Side-chain swaps in an antibody Fv against a (2Fe-2S)-binding protein

The starting design is an antibody Fv modelled against a (2Fe-2S)-binding protein from the DPANN group. It sits mainly on its heavy-chain loops, with support from the light chain.

Target sequence: MPKIISAKTKESIEVKEGEKIRDACEKLGVPFCCTNGLCGTCMIDIIEGEKNLSELTESEIDMERDKKHRLGCQCKIKNGDVKISF

Starting design: VH: QVQLQESGPGLVKPSETLSLTCTVSGYSISPRFSYGWIRQPPGKGLEWIGSIYFRGDTVYNPSLKTRVTISVDTSKNQFSLKLSSVTAADTAVYYCARFPDAAIRRYSSDPDLQEIWGQGTMVTVSS VL: QSALTQPPSASGSPGQSVTISCTGTSSDVGYYNFVSWYQQHPGKAPKLMIYEVSKRSSGVPDRFSGSKSGNTASLTVSGLQAEDEADYYCSSLAKDARHVFGGGTKLTVL

Structure prediction before any mutation:
Amino acid sequence: MPKIISAKTKESIEVKEGEKIRDACEKLGVPFCCTNGLCGTCMIDIIEGEKNLSELTESEIDMERDKKHRLGCQCKIKNGDVKISF
Amino acid sequence: QVQLQESGPGLVKPSETLSLTCTVSGYSISPRFSYGWIRQPPGKGLEWIGSIYFRGDTVYNPSLKTRVTISVDTSKNQFSLKLSSVTAADTAVYYCARFPDAAIRRYSSDPDLQEIWGQGTMVTVSS
Amino acid sequence: QSALTQPPSASGSPGQSVTISCTGTSSDVGYYNFVSWYQQHPGKAPKLMIYEVSKRSSGVPDRFSGSKSGNTASLTVSGLQAEDEADYYCSSLAKDARHVFGGGTKLTVL
Repeated sequence: MPKIISAKTKESIEVKEGEKIRDACEKLGVPFCCTNGLCGTCMIDIIEGEKNLSELTESEIDMERDKKHRLGCQCKIKNGDVKISF
Repeated sequence: QVQLQESGPGLVKPSETLSLTCTVSGYSISPRFSYGWIRQPPGKGLEWIGSIYFRGDTVYNPSLKTRVTISVDTSKNQFSLKLSSVTAADTAVYYCARFPDAAIRRYSSDPDLQEIWGQGTMVTVSS
Repeated sequence: QSALTQPPSASGSPGQSVTISCTGTSSDVGYYNFVSWYQQHPGKAPKLMIYEVSKRSSGVPDRFSGSKSGNTASLTVSGLQAEDEADYYCSSLAKDARHVFGGGTKLTVL
């Protein structure tokens, strides 16, 4: 089962393939200030596994994100692990 | 040049709703900023009331949260404040402001990412 | 919401330096590098002097400088002048996107 991994703490949370990563990011300590996920506080750096995340959303493009600088509220995991920093 | 301007009644009766609008000119309301309200009672310090994001998400000061509604109207390039059930304690100068978003600022040195405040408007709650 | 802690007053003689502290927590001052300093003269709106800890707003002289260590930010005003007599506020963006202001410091130029 794919995992979201904190580069700082080495903690990991399993996320079922195709599922949103928001809850895993929140358990790892990523802040979330809003229900629709575009307050910018959920920003994460993708250290490894950027190809294992869903495509950039329109909201992420509006926030000038790229494949290495995502918003935790916008991503779904594919079939591999992702290592994040925040 | 980007400007923010507060407008609304300067006098509000106790128990009624204080309603203010901030008009943004020189820049379209965008995801790059959050848009907030700050107040200052006479002789006292600055207090953040709350902020709204482009897509409508809000964050409020916990001490005011039950009485505050902030909204945005991108077609008019405006955002607004409603503070319900006012008392004399709500008498203050009210400022609107835009704040660069944390996610944008973290990876950008764009000089146009400036915090900008309005001039402020005095609202008196008179018994 | 607790205010950031600032000394209620500070003073110095013309030409001297004064440092005003702004202490918060690891969830605000210590989390992001989004600390601002505002100068407010009596009867006037606050003027943004310093943003992002240490960056001066346009037109602000270089005798105003900002820094941060851990959960404490500092504003230093060097070469004090009479017009520097004002109230000074800090603010910080918290982890949860709240804006937290300090209680203010009245700076007196002796």

Binder residues carry H: (heavy) or L: (light), and residues without a prefix belong to the target. Numbering is sequential along each chain. CDR-H3 lies across Gly40, Met43, Asp45, Met63 to Arg65 and His69. CDR-H1 meets Asp62 and Glu64, CDR-H2 follows the loop from Cys34 to Cys39, and the light chain reaches Pro31, Cys33 and Met43. All structures and outcomes here come from comparing computed models, not from measurements.

Variant 1. H:Arg106 in CDR-H3 rests against Met43 and forms a salt bridge with Asp45. What does H:R106Q do?

Result: The ranking is about the same, and the starting design stays. Glutamine keeps the Met43 contact without the salt bridge, suggesting that the charge is dispensable. Elsewhere, H:Tyr107 reaches Arg65, while H:Asp57 loses contacts with Asn36.

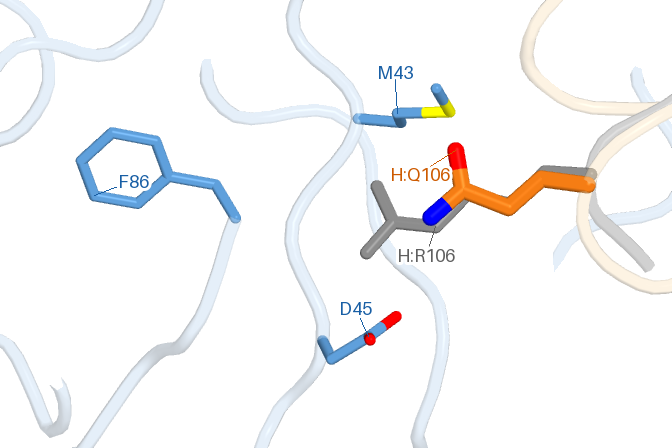
H:R106Q is shown with Met43, Asp45 and Phe86, with the old side chain gray, the new one orange and target residues blue. Throughout, dashed lines are the polar contacts of just the one model drawn; the discussion ignores those that don't recur across predictions.

Variant 2. H:Tyr53 in CDR-H2 lies against Cys39. How does H:Y53L fare?

Result: The modelled interface deteriorates sharply, and the binder cannot be placed reliably. Leucine is hydrophobic but may lack the reach and flat face of the ring.

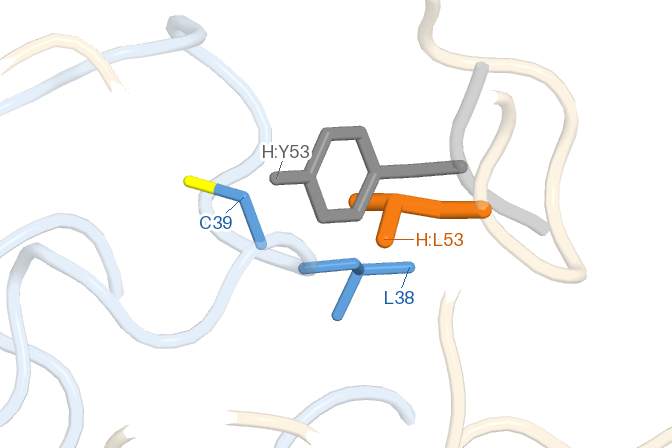
H:Y53L is shown beside target Leu38 and Cys39.

Variant 3. L:Tyr32 in CDR-L1 leans on Met43. What follows from L:Y32D?

Result: The variant ranks lower. Aspartate hardly reaches Met43, and the salt bridge between H:Arg106 and Asp45 disappears. A short, charged side chain is probably a poor partner for nonpolar methionine.

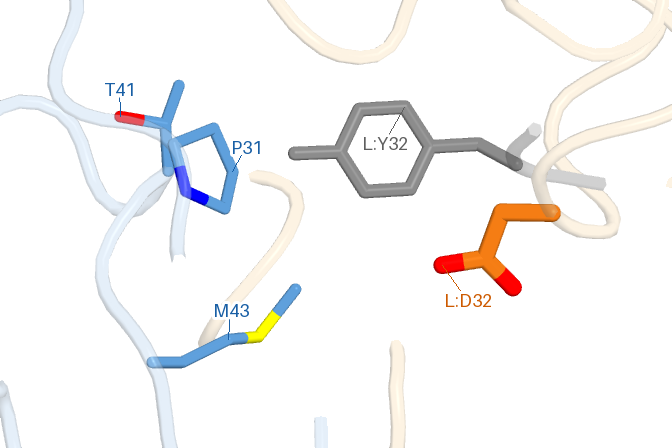
L:Y32D is shown with target Pro31, Thr41 and Met43.

Variant 4. H:Arg32 in CDR-H1 forms a salt bridge with Glu64. What is the effect of H:R32Y?

Result: There is a large predicted loss, with no dependable model of the complex. Tyrosine cannot pair charges with Glu64, which suggests that this salt bridge matters.

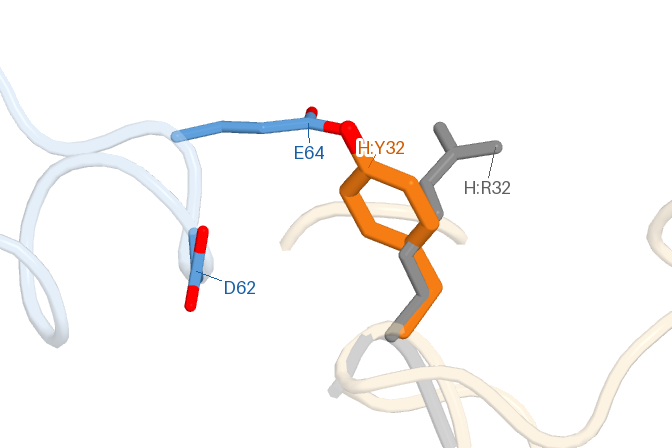
H:R32Y is laid onto the earlier design's pose, beside target Asp62 and Glu64.

Variant 5. The ring of H:Tyr53 contacts Cys39. What happens with H:Y53M?

Result: The predicted effect is negative, and the binder's position is uncertain. Flexible methionine costs less than leucine, but neither replaces tyrosine, pointing to a preference for an aromatic ring.

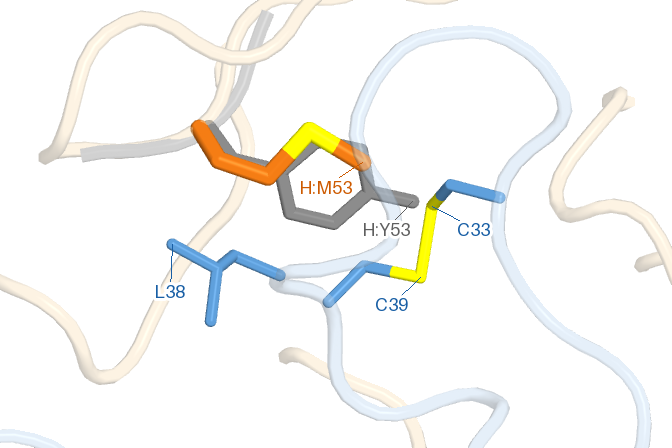
H:Y53M is shown with target Cys33, Leu38 and Cys39.

Variant 6. H:Ile104 in CDR-H3 sits against Met63 and Glu64. How does H:I104D compare?

Result: It ranks far lower and yields no trustworthy pose. Aspartate probably gives up nonpolar contact with Met63 while bringing a negative charge close to Glu64.

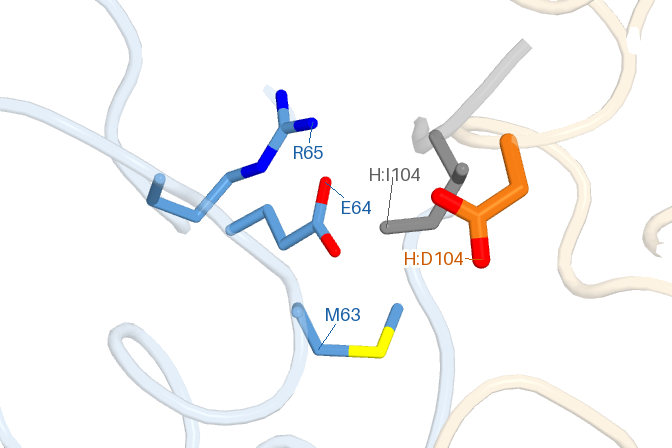
H:I104D is shown with target Met63, Glu64 and Arg65.

Variant 7. L:Tyr31 in CDR-L1 only grazes Pro31 and Phe86. What does L:Y31M change?

Result: The predicted effect is neutral, so tyrosine stays. Methionine just brushes Pro31 and Phe32. Elsewhere, H:Asp101 and L:Tyr32 gain hydrogen bonds to the target backbone, while CDR-H2 loses contacts with Asn36, Leu38 and Cys39. These shifts may cancel out.

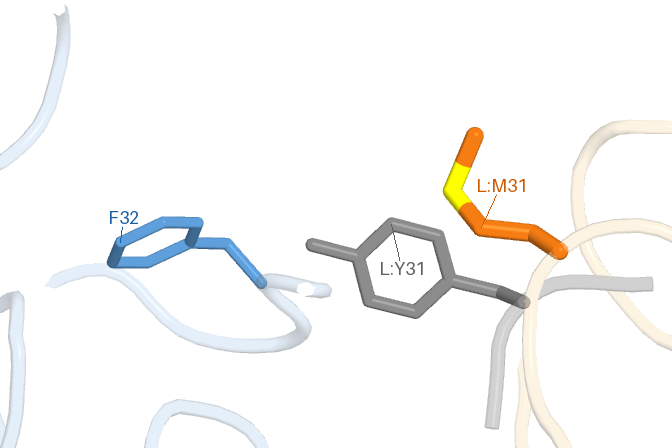
L:Y31M is shown near target Phe32, with the old binder laid onto the new pose.

Variant 8. L:Ala97 in CDR-L3 touches Cys33. What comes of L:A97Y?

Result: The predicted effect is strongly negative, and the model settles on no clear placement. There may be too little room for a ring against this cysteine-rich loop.

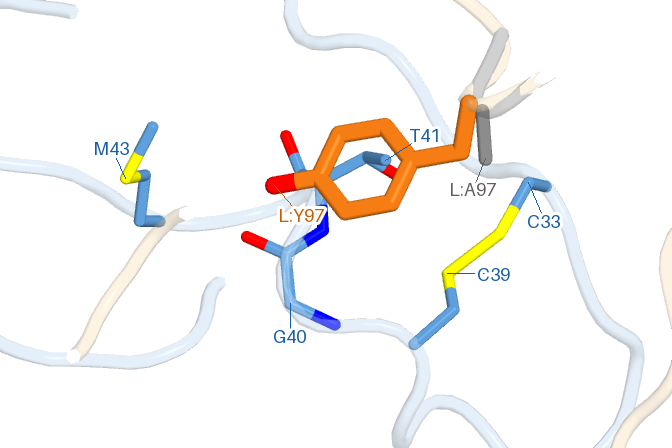
L:A97Y is laid onto the earlier design's pose, near target Cys33, Cys39, Gly40, Thr41 and Met43.

Variant 9. H:Arg106 contacts Met43 and pairs with Asp45. Where does H:R106L rank?

Result: It ranks about level, and arginine stays. Like glutamine, leucine keeps the Met43 contact, again suggesting that the salt bridge adds little.

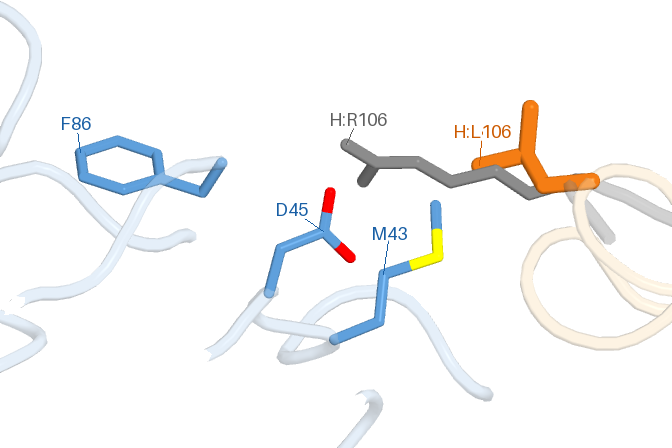
H:R106L is shown with target Met43, Asp45 and Phe86.

Variant 10. H:Ala103 in CDR-H3 nestles against Gly40 and Met43, and its backbone hydrogen-bonds to Arg65. What does H:A103Q do?

Result: The modelled interface deteriorates greatly, leaving the pose in doubt. Alanine probably fills a tight space that cannot take a longer, polar side chain.

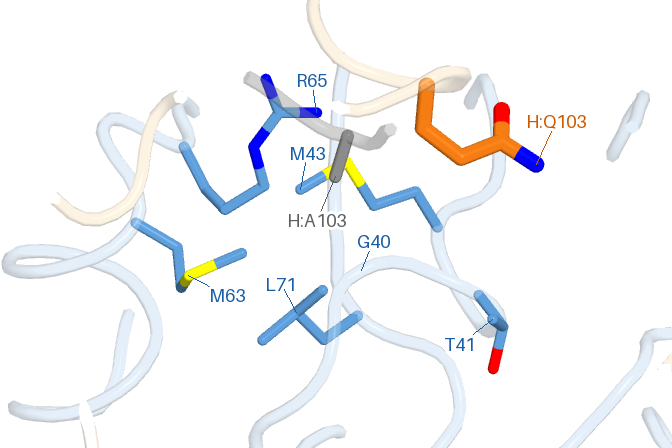
H:A103Q is shown among target Gly40, Thr41, Met43, Met63, Arg65 and Leu71.

Variant 11. L:Tyr31 makes only glancing contact with Pro31 and Phe86. How does L:Y31W fare?

Result: The modelled interface improves, making this the best design so far. Tryptophan rests against both Pro31 and Phe86. Its larger ring system likely spans a nonpolar patch that tyrosine and methionine scarcely reach.

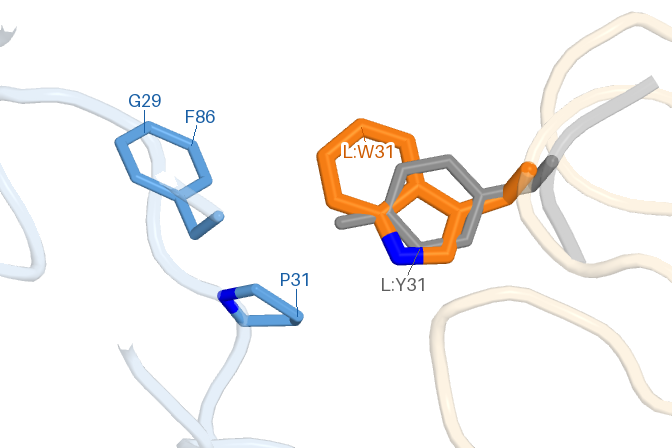
L:Y31W is shown with target Gly29, Pro31 and Phe86.

Variant 12. H:Ala102 in CDR-H3 hardly reaches Met43. What happens when H:A102I is added?

Result: There is a predicted gain, and the swap is kept. Isoleucine contacts Gly40 and Met43, while H:Asp101 and L:Tyr32 gain hydrogen bonds to the backbones of Gly40 and Thr41, respectively. The extra hydrophobic bulk probably fills a gap.

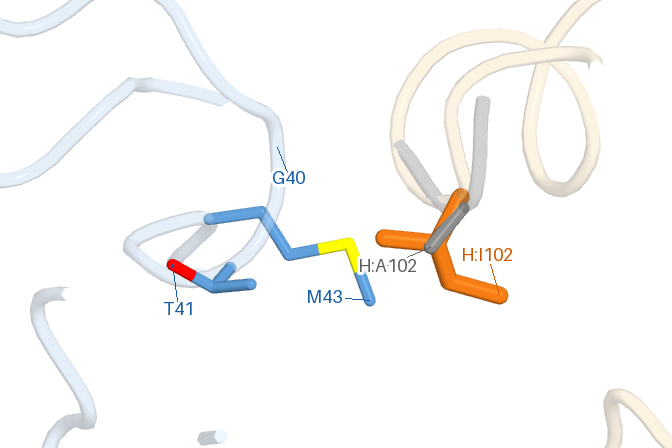
H:A102I is shown with target Gly40, Thr41 and Met43.

Variant 13. H:Asp101 in CDR-H3 now hydrogen-bonds to the Gly40 backbone and touches Met63. What is the effect of H:D101N?

Result: The variant ranks higher and is carried forward. Asparagine still touches Met63 but bonds to the Leu38 backbone instead. H:Tyr53 and H:Phe54 also meet Leu38, although H:Ile102 leaves Gly40 and L:Tyr32 loses its Thr41 bond. A neutral amide, able to donate a hydrogen bond, may suit this loop better than a carboxylate.

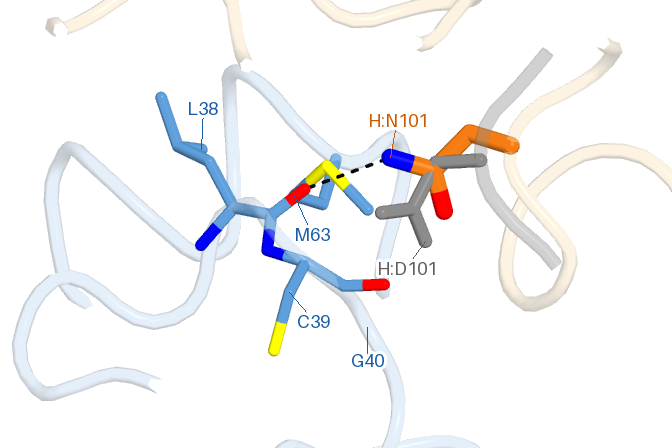
H:D101N is shown with target Leu38, Cys39, Gly40 and Met63.

Variant 14. H:Tyr53 now lies against both Leu38 and Cys39. How does H:Y53W compare?

Result: The ranking is essentially unchanged, so tyrosine stays. Tryptophan keeps both contacts and adds a hydrogen bond to the Leu38 backbone. Given the leucine and methionine results, the aromatic face seems to be what counts.

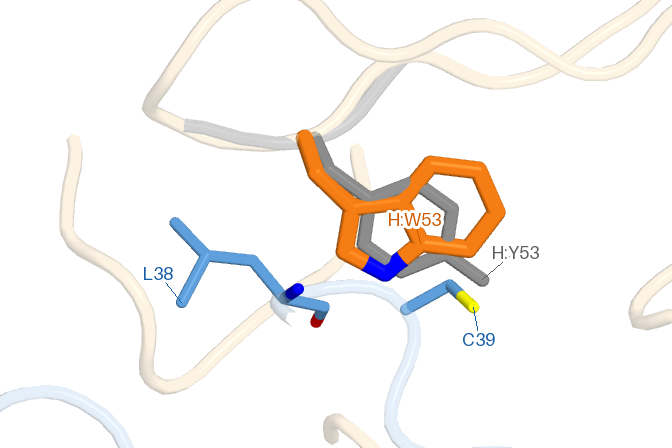
H:Y53W is shown beside target Leu38 and Cys39.

Variant 15. H:Tyr107 in CDR-H3 hydrogen-bonds to Asp45 and leans on Arg65 and His69. What follows from H:Y107I?

Result: The predicted effect is positive, and the swap joins the best design so far. Isoleucine keeps His69, gives up Asp45 and Arg65, and meets Glu64. A compact, branched shape may fit better, though the contacts alone do not explain the gain.

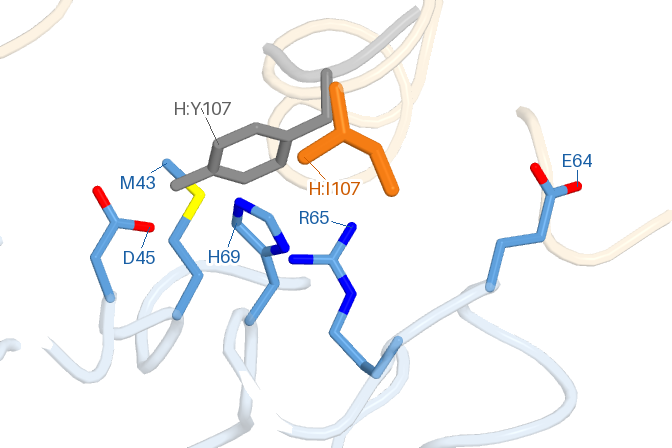
H:Y107I is shown with target Met43, Asp45, Glu64, Arg65 and His69.

Variant 16. H:Arg106 still touches Met43 and forms its salt bridge with Asp45. What does H:R106Y change?

Result: There is no clear predicted gain or loss, and arginine stays. Tyrosine contacts both residues and hydrogen-bonds to Asp45, while H:Ile102 loses Met43. The position appears to accept varied side chains that reach Met43.

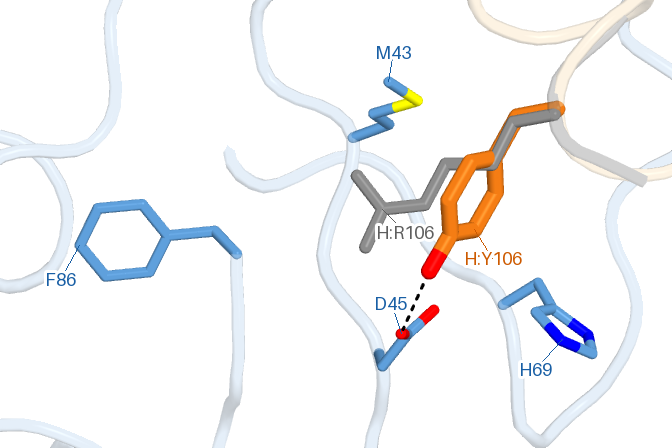
H:R106Y is shown with target Met43, Asp45, His69 and Phe86.

Variant 17. H:Asn101 hydrogen-bonds to the Leu38 backbone and touches Met63. Where does H:N101W rank?

Result: It ranks far lower, so asparagine stays. Tryptophan bonds to the backbones of Leu38 and Cys39 and contacts Cys39, Gly40, Met63 and Leu71. H:Ile102 and H:Arg106 gain contacts too, but H:Phe54 loses Leu38, H:Ala103 loses Gly40 and H:Ile107 loses Glu64. The bulky ring may displace its neighbours, although the contacts do not readily explain so large a loss.

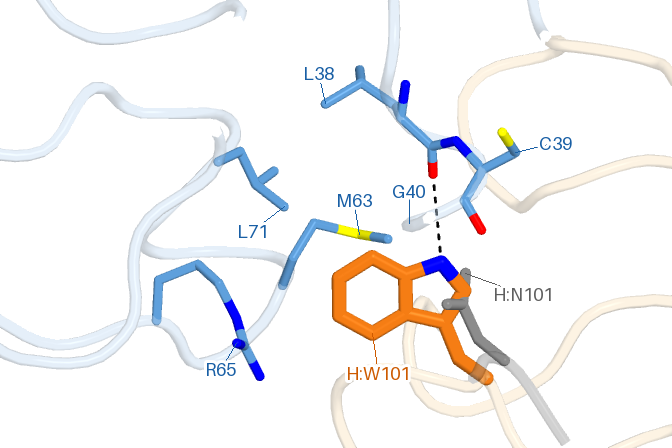
H:N101W is shown among target Leu38, Cys39, Gly40, Met63, Arg65 and Leu71.

The best design overall combines L:Y31W, H:A102I, H:D101N and H:Y107I. It ranks far higher than the start, and its interface is predicted with confidence.

Final design: VH: QVQLQESGPGLVKPSETLSLTCTVSGYSISPRFSYGWIRQPPGKGLEWIGSIYFRGDTVYNPSLKTRVTISVDTSKNQFSLKLSSVTAADTAVYYCARFPNIAIRRISSDPDLQEIWGQGTMVTVSS VL: QSALTQPPSASGSPGQSVTISCTGTSSDVGWYNFVSWYQQHPGKAPKLMIYEVSKRSSGVPDRFSGSKSGNTASLTVSGLQAEDEADYYCSSLAKDARHVFGGGTKLTVL

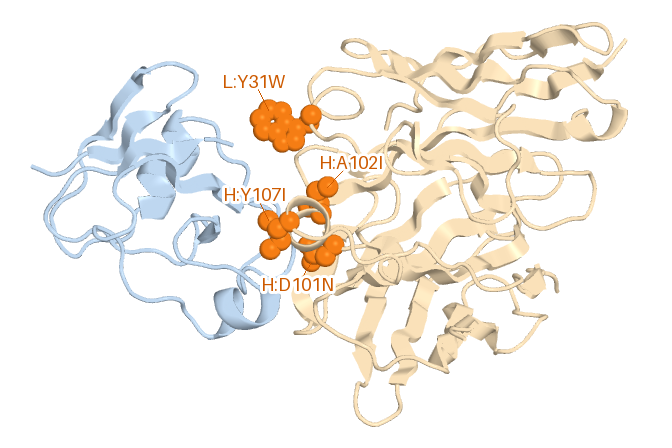
The final complex is shown with the target pale blue, the binder pale orange and the side chains that differ from the start as orange spheres.

Against this target, the predictions favor a closely fitted CDR-H3 over Gly40, Met43 and Met63. That means a neutral amide at H:101, a small residue at H:103, and branched hydrophobic side chains at H:102, H:104 and H:107. H:106 is tolerant, with arginine, glutamine, leucine and tyrosine all reaching Met43. Around this core, the models favor arginine at H:32 for Glu64, an aromatic ring at H:53 for Leu38 and Cys39, tryptophan at L:31 for Pro31 and Phe86, tyrosine at L:32 for Met43, and alanine at L:97 beside Cys33.

The predictions argue against aspartate at H:104 or L:32, bulky replacements at H:101, H:103 or L:97, and giving up the H:32 arginine or the H:53 ring. Added size appears most useful where a nonpolar patch of the target lies just out of reach.